# Fitting an antibody to CDGSH iron-sulfur domain-containing protein 3

Let's begin with the surface our binder covers. It is mostly loops, with some strand alongside, and it offers several arginines, a few acidic side chains, a tyrosine and stretches of accessible backbone. It belongs to human mitochondrial CDGSH iron-sulfur domain-containing protein 3.

Here is the target: ARDLNPRRDISSWLAQWFPRTPARSVVALKTPIKVELVAGKTYRWCVCGRSKKQPFCDGSHFFQRTGLSPLKFKAQETRMVALCTCKATQRPPYCDGTHRSERVQKAEVGSPL

And here is the starting antibody Fv: VH: QVQLQQSGPRLVRPSQTLSLTCAISGDSVTNSPNSWSWIRQSPSRGLEWLGRTDYRSRWKNEYAVSVKSRITVNPDTSRNQFTLQLNSVTPEDTALYYCARVDYGNDKIGFDYWGQGTLVTVSS VL: QSALTQPASVSGSPGQSITISCTGTSSNIGSGDTVTWYQQHPDKAPKVLLYYVNERASGVSSRFSGSKSGNTASLTISGLQAEDQADYHCSSGPHKGIWVFGGGTKLTVL

Numbering runs sequentially along each chain. I label binder residues VH or VL, and residues without that label belong to the target. Every structure and effect here is computed rather than measured, with outcomes drawn from comparing predicted interfaces.

At the start, VH Ser32 and VH Pro33 rest against target Tyr94. VH Asp54 forms a salt bridge with Arg91, VH Asp103 does the same with Arg79, and VH Tyr104 lies against Arg91 and Asp96. VL covers Gly97, Arg100 and Glu102. A script chooses the changes, building each candidate on the best design so far, which I call the incumbent.

## 1. VH P33L, S35Q and D54E

With VH P33L, S35Q and D54E, the binder is expected to bind slightly less tightly. VH Leu33 keeps the contact with Tyr94 and reaches Arg79, while VH Gln35, like the serine, only grazes Arg91. The longer VH Glu54 holds the salt bridge to Arg91 but stops packing against it. Nearby hydrogen bonds to Gln76 and Tyr94 disappear, which may outweigh the gains, though we cannot single out one change.

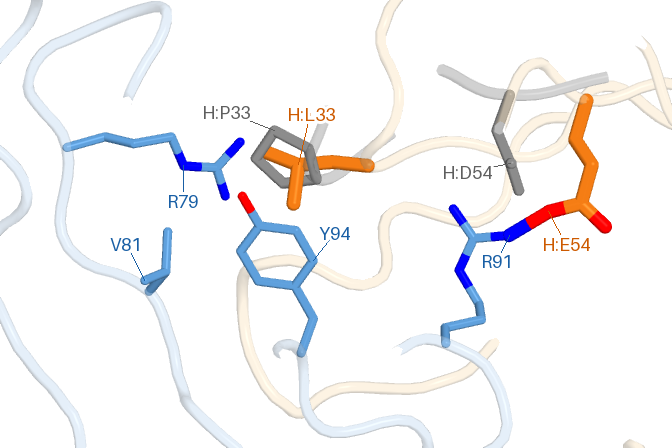
VH P33L and D54E beside target Arg79, Val81, Arg91 and Tyr94, with old side chains gray, new ones orange and target residues blue. In every panel, a dashed line is a polar contact in that particular model; the description keeps to bonds found in a majority of the models.

## 2. VH Y104E

What VH Y104E does to predicted binding is essentially nothing. The tyrosine in CDR-H3 lies against Arg91 and Asp96; glutamate gives up Asp96 and adds a salt bridge to Arg91. The binder also shifts, exchanging some CDR-H1 hydrogen bonds for others. It looks like an even trade, and the incumbent stays.

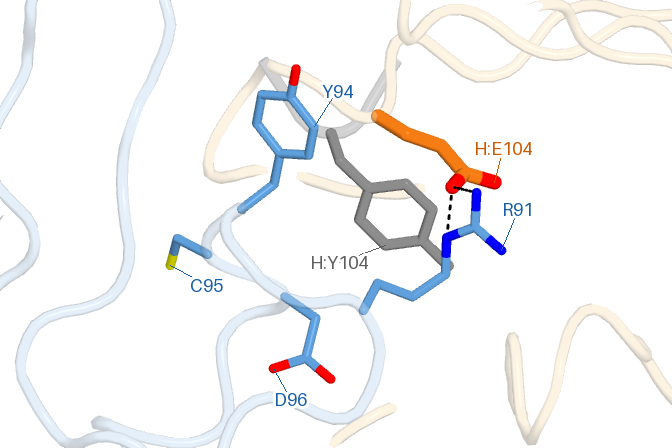
VH Y104E with target Arg91, Tyr94, Cys95 and Asp96.

## 3. VH P33S and VL S31N

For VH P33S with VL S31N, the affinity forecast is a steep decline. In the incumbent, the proline sits against Tyr94, and VL Ser31 bonds backbone to backbone with Glu102. The candidate cannot be placed reliably on the target, so we have no new contacts to read. Losing proline's rigidity may loosen CDR-H1, but either change could be responsible.

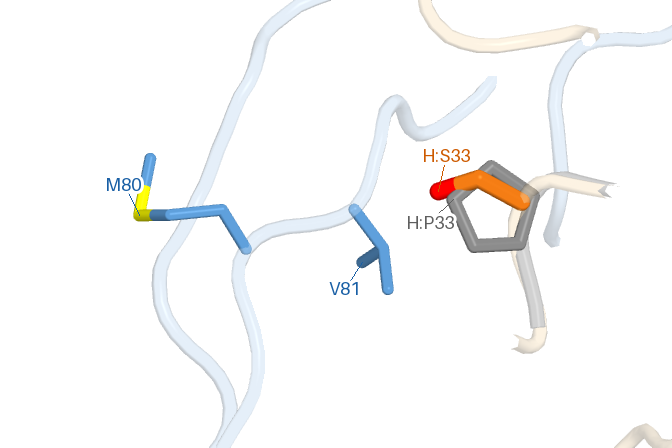
VH P33S near target Met80 and Val81, with the incumbent overlaid on the candidate's pose.

## 4. VH N106E

Compared with the incumbent, VH N106E produces slightly looser predicted binding. The asparagine in CDR-H3 hardly reaches Arg79, whereas glutamate forms salt bridges with Lys34 and Arg79. That sounds attractive, but VH Ser32 loses its hydrogen bond to Tyr94, and some packing on Arg91 and Ala82 goes too. The new charge pairs may not repay those losses and the cost of shedding water.

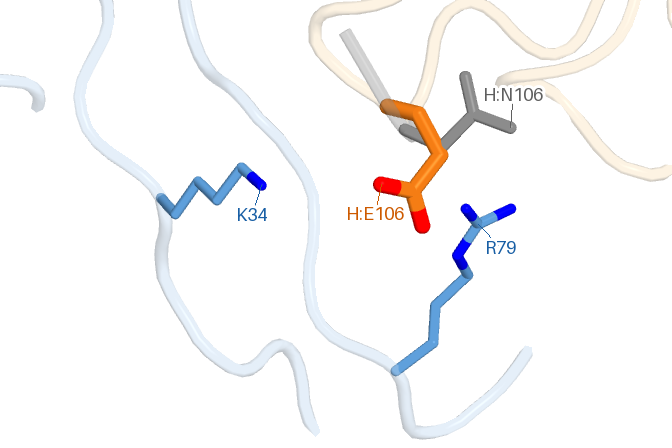
VH N106E with target Lys34 and Arg79.

## 5. VH N34W

With VH N34W, the binder is expected to bind about as tightly as before. This CDR-H1 residue hydrogen-bonds to Arg91 through its backbone, which tryptophan can do equally well. The big ring finds no additional contact, and VH Asp107 slips off Ala82. We keep the incumbent.

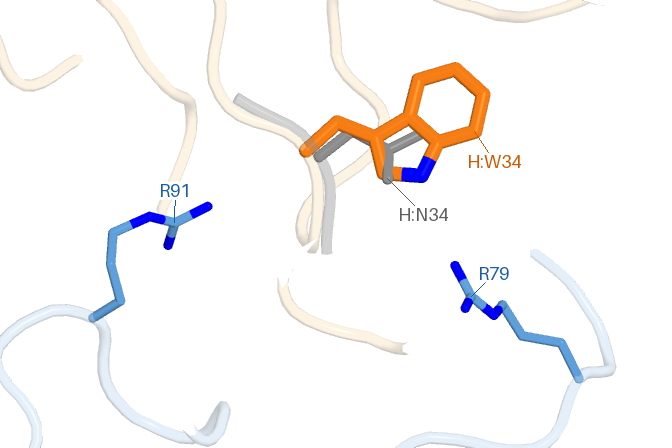
VH N34W with target Arg79 and Arg91.

## 6. VH S35Q

What VH S35Q does on its own is reduce predicted binding sharply. The serine only brushes Arg91, and the glutamine variant has no trustworthy pose, so the contacts don't explain the drop. Remember that candidate 1 contains this same change and suffers only slightly. Its effect apparently depends on the accompanying changes.

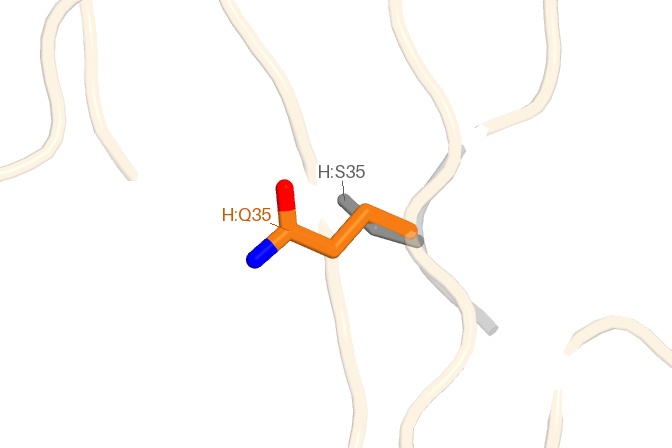
VH S35Q, with the incumbent overlaid on the candidate's pose and no target residue near enough to draw.

## 7. VH P33A

The affinity prediction for VH P33A is a large decline from the incumbent. Here we see the proline changed alone, and the binder's placement becomes uncertain. Alanine offers Tyr94 less hydrocarbon surface and leaves the backbone freer. Since candidate 1 fares much better with leucine here, I suspect that nonpolar bulk matters, perhaps alongside rigidity.

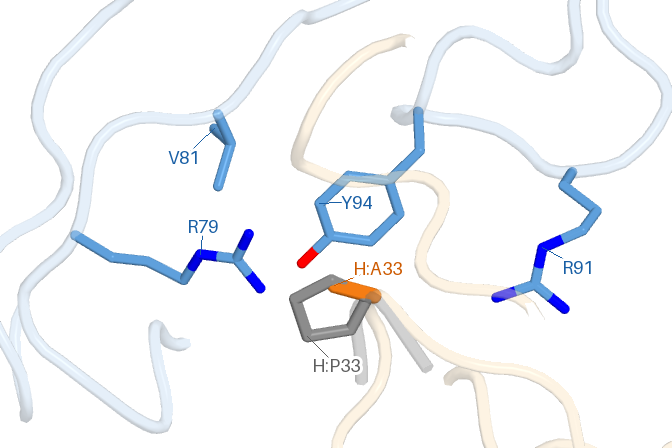
VH P33A with target Arg79, Val81, Arg91 and Tyr94.

## 8. VH Y55E and VL Y52G

Together, VH Y55E and VL Y52G produce far looser modelled binding. VH Tyr55 only skims Gln76 and Arg91, but VL Tyr52, in CDR-L2, lies against Gly97 and Arg100. Glycine removes that aromatic surface entirely, making it a plausible culprit. Without a dependable pose or separate changes, that remains a guess.

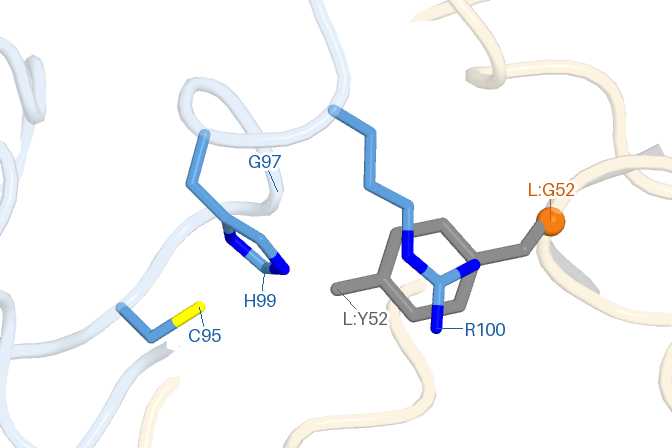
VL Y52G with target Cys95, Gly97, His99 and Arg100.

## 9. VH P33D and VL G97Y

With VH P33D and VL G97Y, the binder is expected to bind much less tightly. A charge replaces the proline that meets Tyr94, and a bulky ring replaces a CDR-L3 glycine at the fringe of Gln90. No convincing arrangement emerges. The result fits a nonpolar preference at VH position 33, although the VL change may contribute.

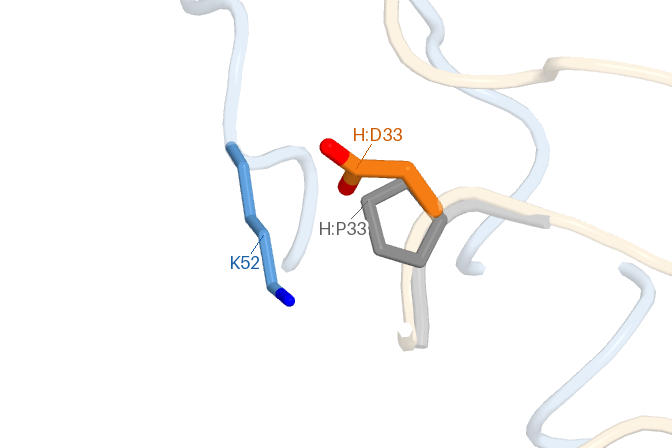
VH P33D near target Lys52, with the incumbent overlaid on the candidate's pose.

## 10. VH S32R, P33G and R56L

What VH S32R, P33G and R56L do to predicted binding is weaken it greatly. In the incumbent, little VH Ser32 hydrogen-bonds with Gln76, Arg91 and Tyr94, VH Pro33 leans on Tyr94, and VH Arg56 lies against Arg91. A long arginine followed by a flexible glycine could disrupt that CDR-H1 network, but the new pose is too uncertain to tell us.

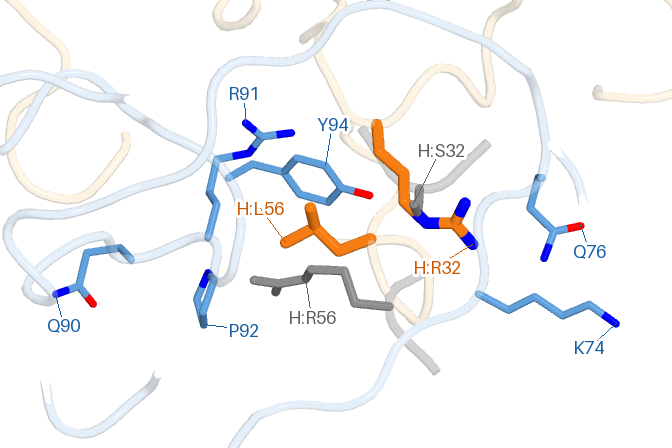
VH S32R and R56L among target Lys74, Gln76, Arg91 and Tyr94.

## 11. VL P94R

For VL P94R, computed affinity falls far below the incumbent's. This CDR-L3 proline makes only glancing contact with Asp96. You might expect arginine to pair with that acid, yet no reliable complex is found. Perhaps the proline shapes its loop, or perhaps arginine lacks room.

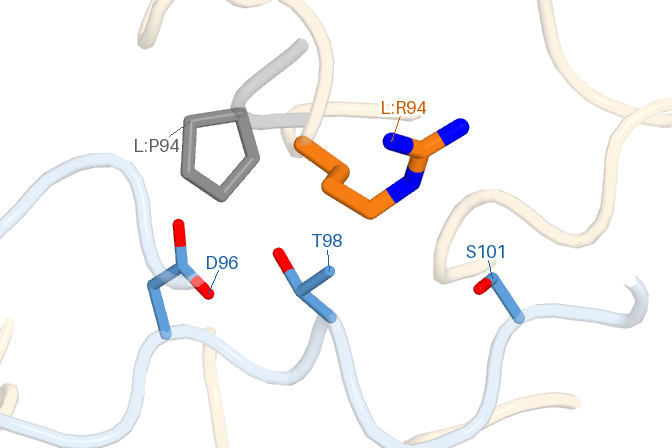
VL P94R with target Asp96, Thr98 and Ser101.

## 12. VL T34N

Set against the incumbent, VL T34N produces tighter predicted binding. Both threonine and asparagine at this CDR-L1 position rest on target Gly97, so the local contact explains little. The differences appear in CDR-H3: VH Tyr104 gains packing against Tyr94, and VH Asp107 leaves Ala82 for a salt bridge with Lys34. The benefit may therefore be indirect. This candidate becomes the incumbent.

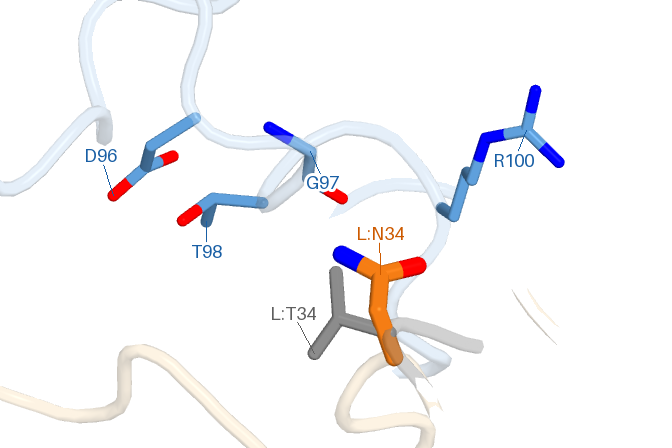
VL T34N with target Asp96, Gly97, Thr98 and Arg100.

## 13. VH R56L, VH D103S and VL N34Y

With VH R56L, VH D103S and VL N34Y, we expect a much weaker grip. Leucine removes a positive charge beside Arg91, serine cannot keep the salt bridge to Arg79, and tyrosine brings a large ring to the contact with target Gly97. The lost bridge or the added bulk could each hurt, but we have no credible pose to check.

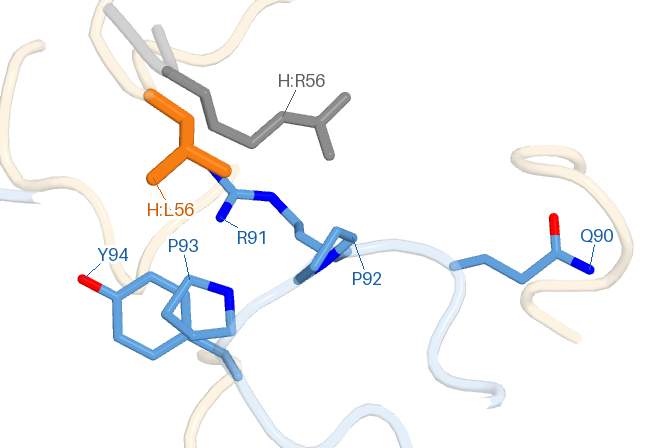
VH R56L with target Gln90, Arg91, Pro92, Pro93 and Tyr94.

## 14. VH G105W and VL G32H

The effect of VH G105W with VL G32H is a large reduction in predicted binding. VH Gly105 lightly touches the strand from Arg79 to Ala82, and VL Gly32 skirts Arg100 through Glu102. Tryptophan could block the close backbone approach to that strand. The candidate's position is unresolved, however, and histidine may share the blame.

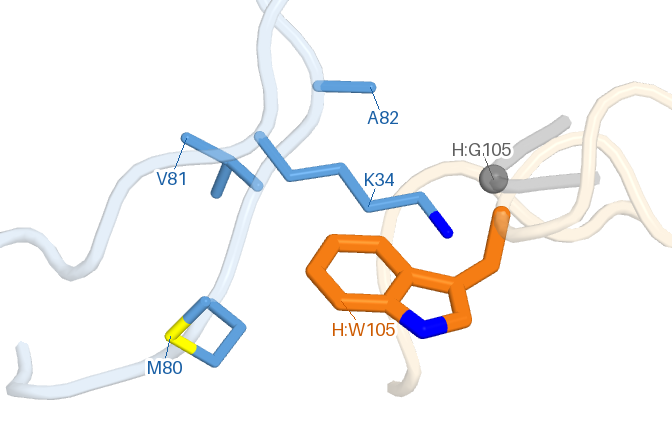
VH G105W near target Lys34, Met80, Val81 and Ala82, with the incumbent overlaid on the candidate's pose.

## 15. VH R56L, VL N34T and VL K96G

For VH R56L with VL N34T and K96G, the affinity forecast is a slight improvement. In CDR-H2, VH Arg56 holds a positive charge close to Arg91; leucine keeps the packing without the repulsion and also reaches Tyr94. VL position 34 returns to threonine, still against target Gly97, while VL position 96 remains marginal to Gln90.

Elsewhere, VH Ser32 gains contacts with Gln76 and Tyr94, while VH Tyr104 lets go of Tyr94 and VH Asn106 loses a hydrogen bond to Arg79. Leucine is an appealing explanation, but it is not tested alone, and it also appears in candidates 10 and 13. All three changes carry forward, undoing candidate 12's asparagine.

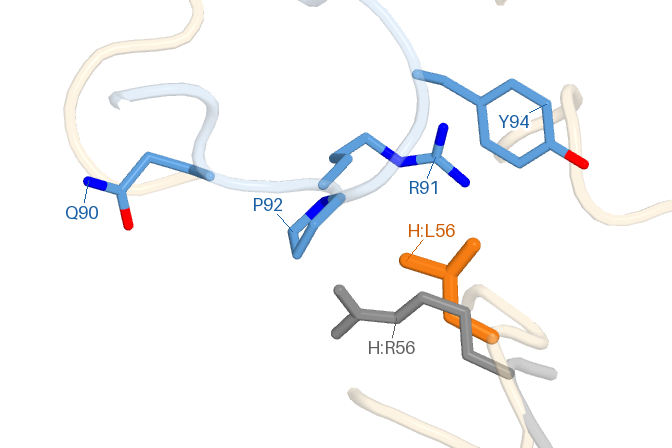
VH R56L with target Gln90, Arg91, Pro92 and Tyr94.

## 16. VH D107G and VL G32N

Compared with the incumbent, VH D107G and VL G32N produce tighter modelled binding. Where VL Gly32 scarcely meets the target, asparagine hydrogen-bonds to the backbone of Gly97 and Ser101 and nestles against Arg100 and Ser101. A small amide suits such exposed backbone.

Meanwhile, VH Gly107 gives up most of the contact with Ala82, but the backbone of VH Asn106 gains a hydrogen bond to Lys34, possibly because glycine lets the loop adjust. VL Tyr52 trades target Gly97 for His99. We carry both changes forward, and the credit belongs to the pair.

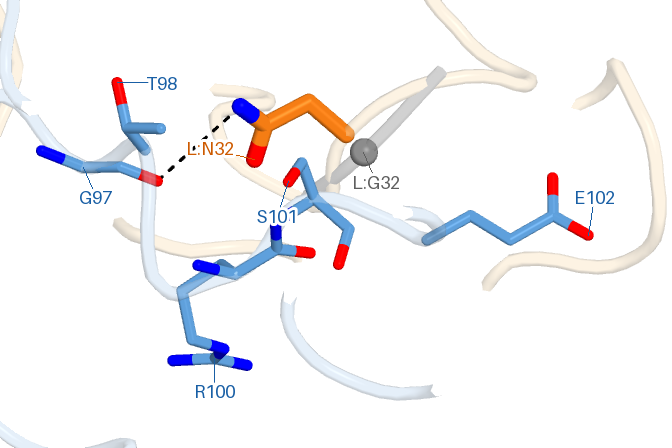
VL G32N with target Gly97, Thr98, Arg100, Ser101 and Glu102.

## 17. VH S57N

With VH S57N, the binder is expected to hold on about as tightly as the incumbent. The CDR-H2 serine has no consistent target contact, whereas asparagine hydrogen-bonds to the backbone of Lys72. CDR-H1 gains hydrogen bonds too, but VH Leu56 leaves Arg91 and Tyr94 for Leu71. Gains and losses seem to cancel, and the incumbent stays.

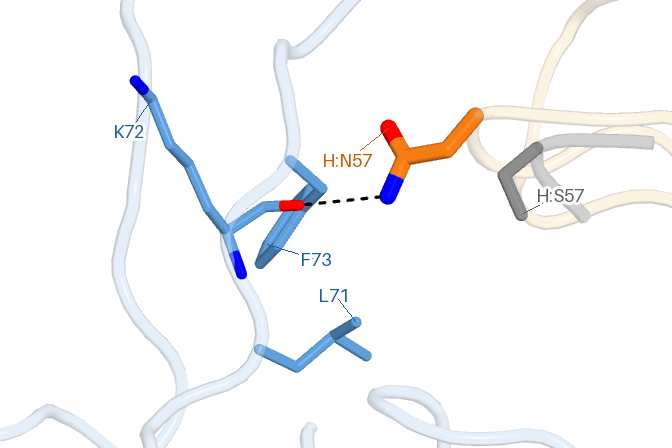
VH S57N with target Leu71, Lys72 and Phe73.

## What this target asks of a binder

The best design is candidate 16, which differs from the start by VH R56L, VH D107G, VL G32N and VL K96G. It is predicted to bind far better than the starting antibody, with moderate confidence in the modelled interface.

Here is its sequence: VH: QVQLQQSGPRLVRPSQTLSLTCAISGDSVTNSPNSWSWIRQSPSRGLEWLGRTDYLSRWKNEYAVSVKSRITVNPDTSRNQFTLQLNSVTPEDTALYYCARVDYGNGKIGFDYWGQGTLVTVSS VL: QSALTQPASVSGSPGQSITISCTGTSSNIGSNDTVTWYQQHPDKAPKVLLYYVNERASGVSSRFSGSKSGNTASLTISGLQAEDQADYHCSSGPHGGIWVFGGGTKLTVL

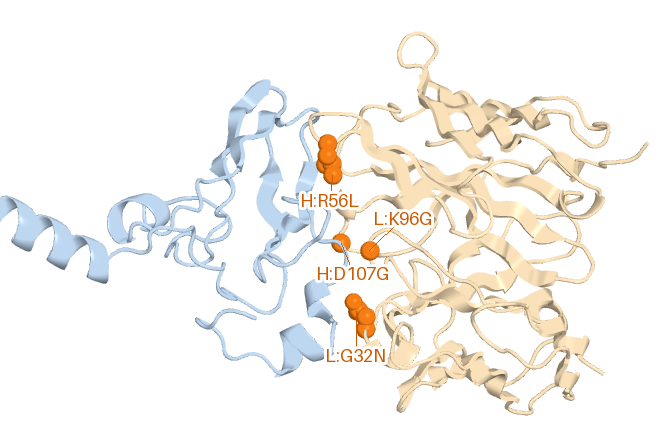
The whole final complex, with the target pale blue, the binder pale orange and side chains that differ from the start as orange spheres.

So what do the predictions favor? First, they favor a design with acids facing the target's arginines: VH Asp54 at Arg91, VH Asp103 at Arg79, and VL Asp33 and VL Glu55 at Arg100. Around these goes nonpolar or aromatic surface, with VH Pro33 against Tyr94, VH Leu56 against Arg91 and Tyr94, and VL Tyr52 against His99 and Arg100. VH position 104 accepts either tyrosine or glutamate.

Second, they favor small residues where the chains come close. That means polar VH Ser32 and VL Asn32 for hydrogen bonds, threonine or asparagine at VL position 34, and glycine at VH positions 105 and 107. Several of these preferences rest on changes made together, so hold them loosely.

Finally, the predictions argue against shrinking VH Pro33, putting arginine in place of VL Pro94, or introducing VH Gln35 alone, and more tentatively against large rings at VH position 105 and VL positions 32 and 34. Nor does an added salt bridge or hydrogen bond guarantee a gain. On this surface, the predictions favor a new contact only when it is worth more than the contacts it displaces.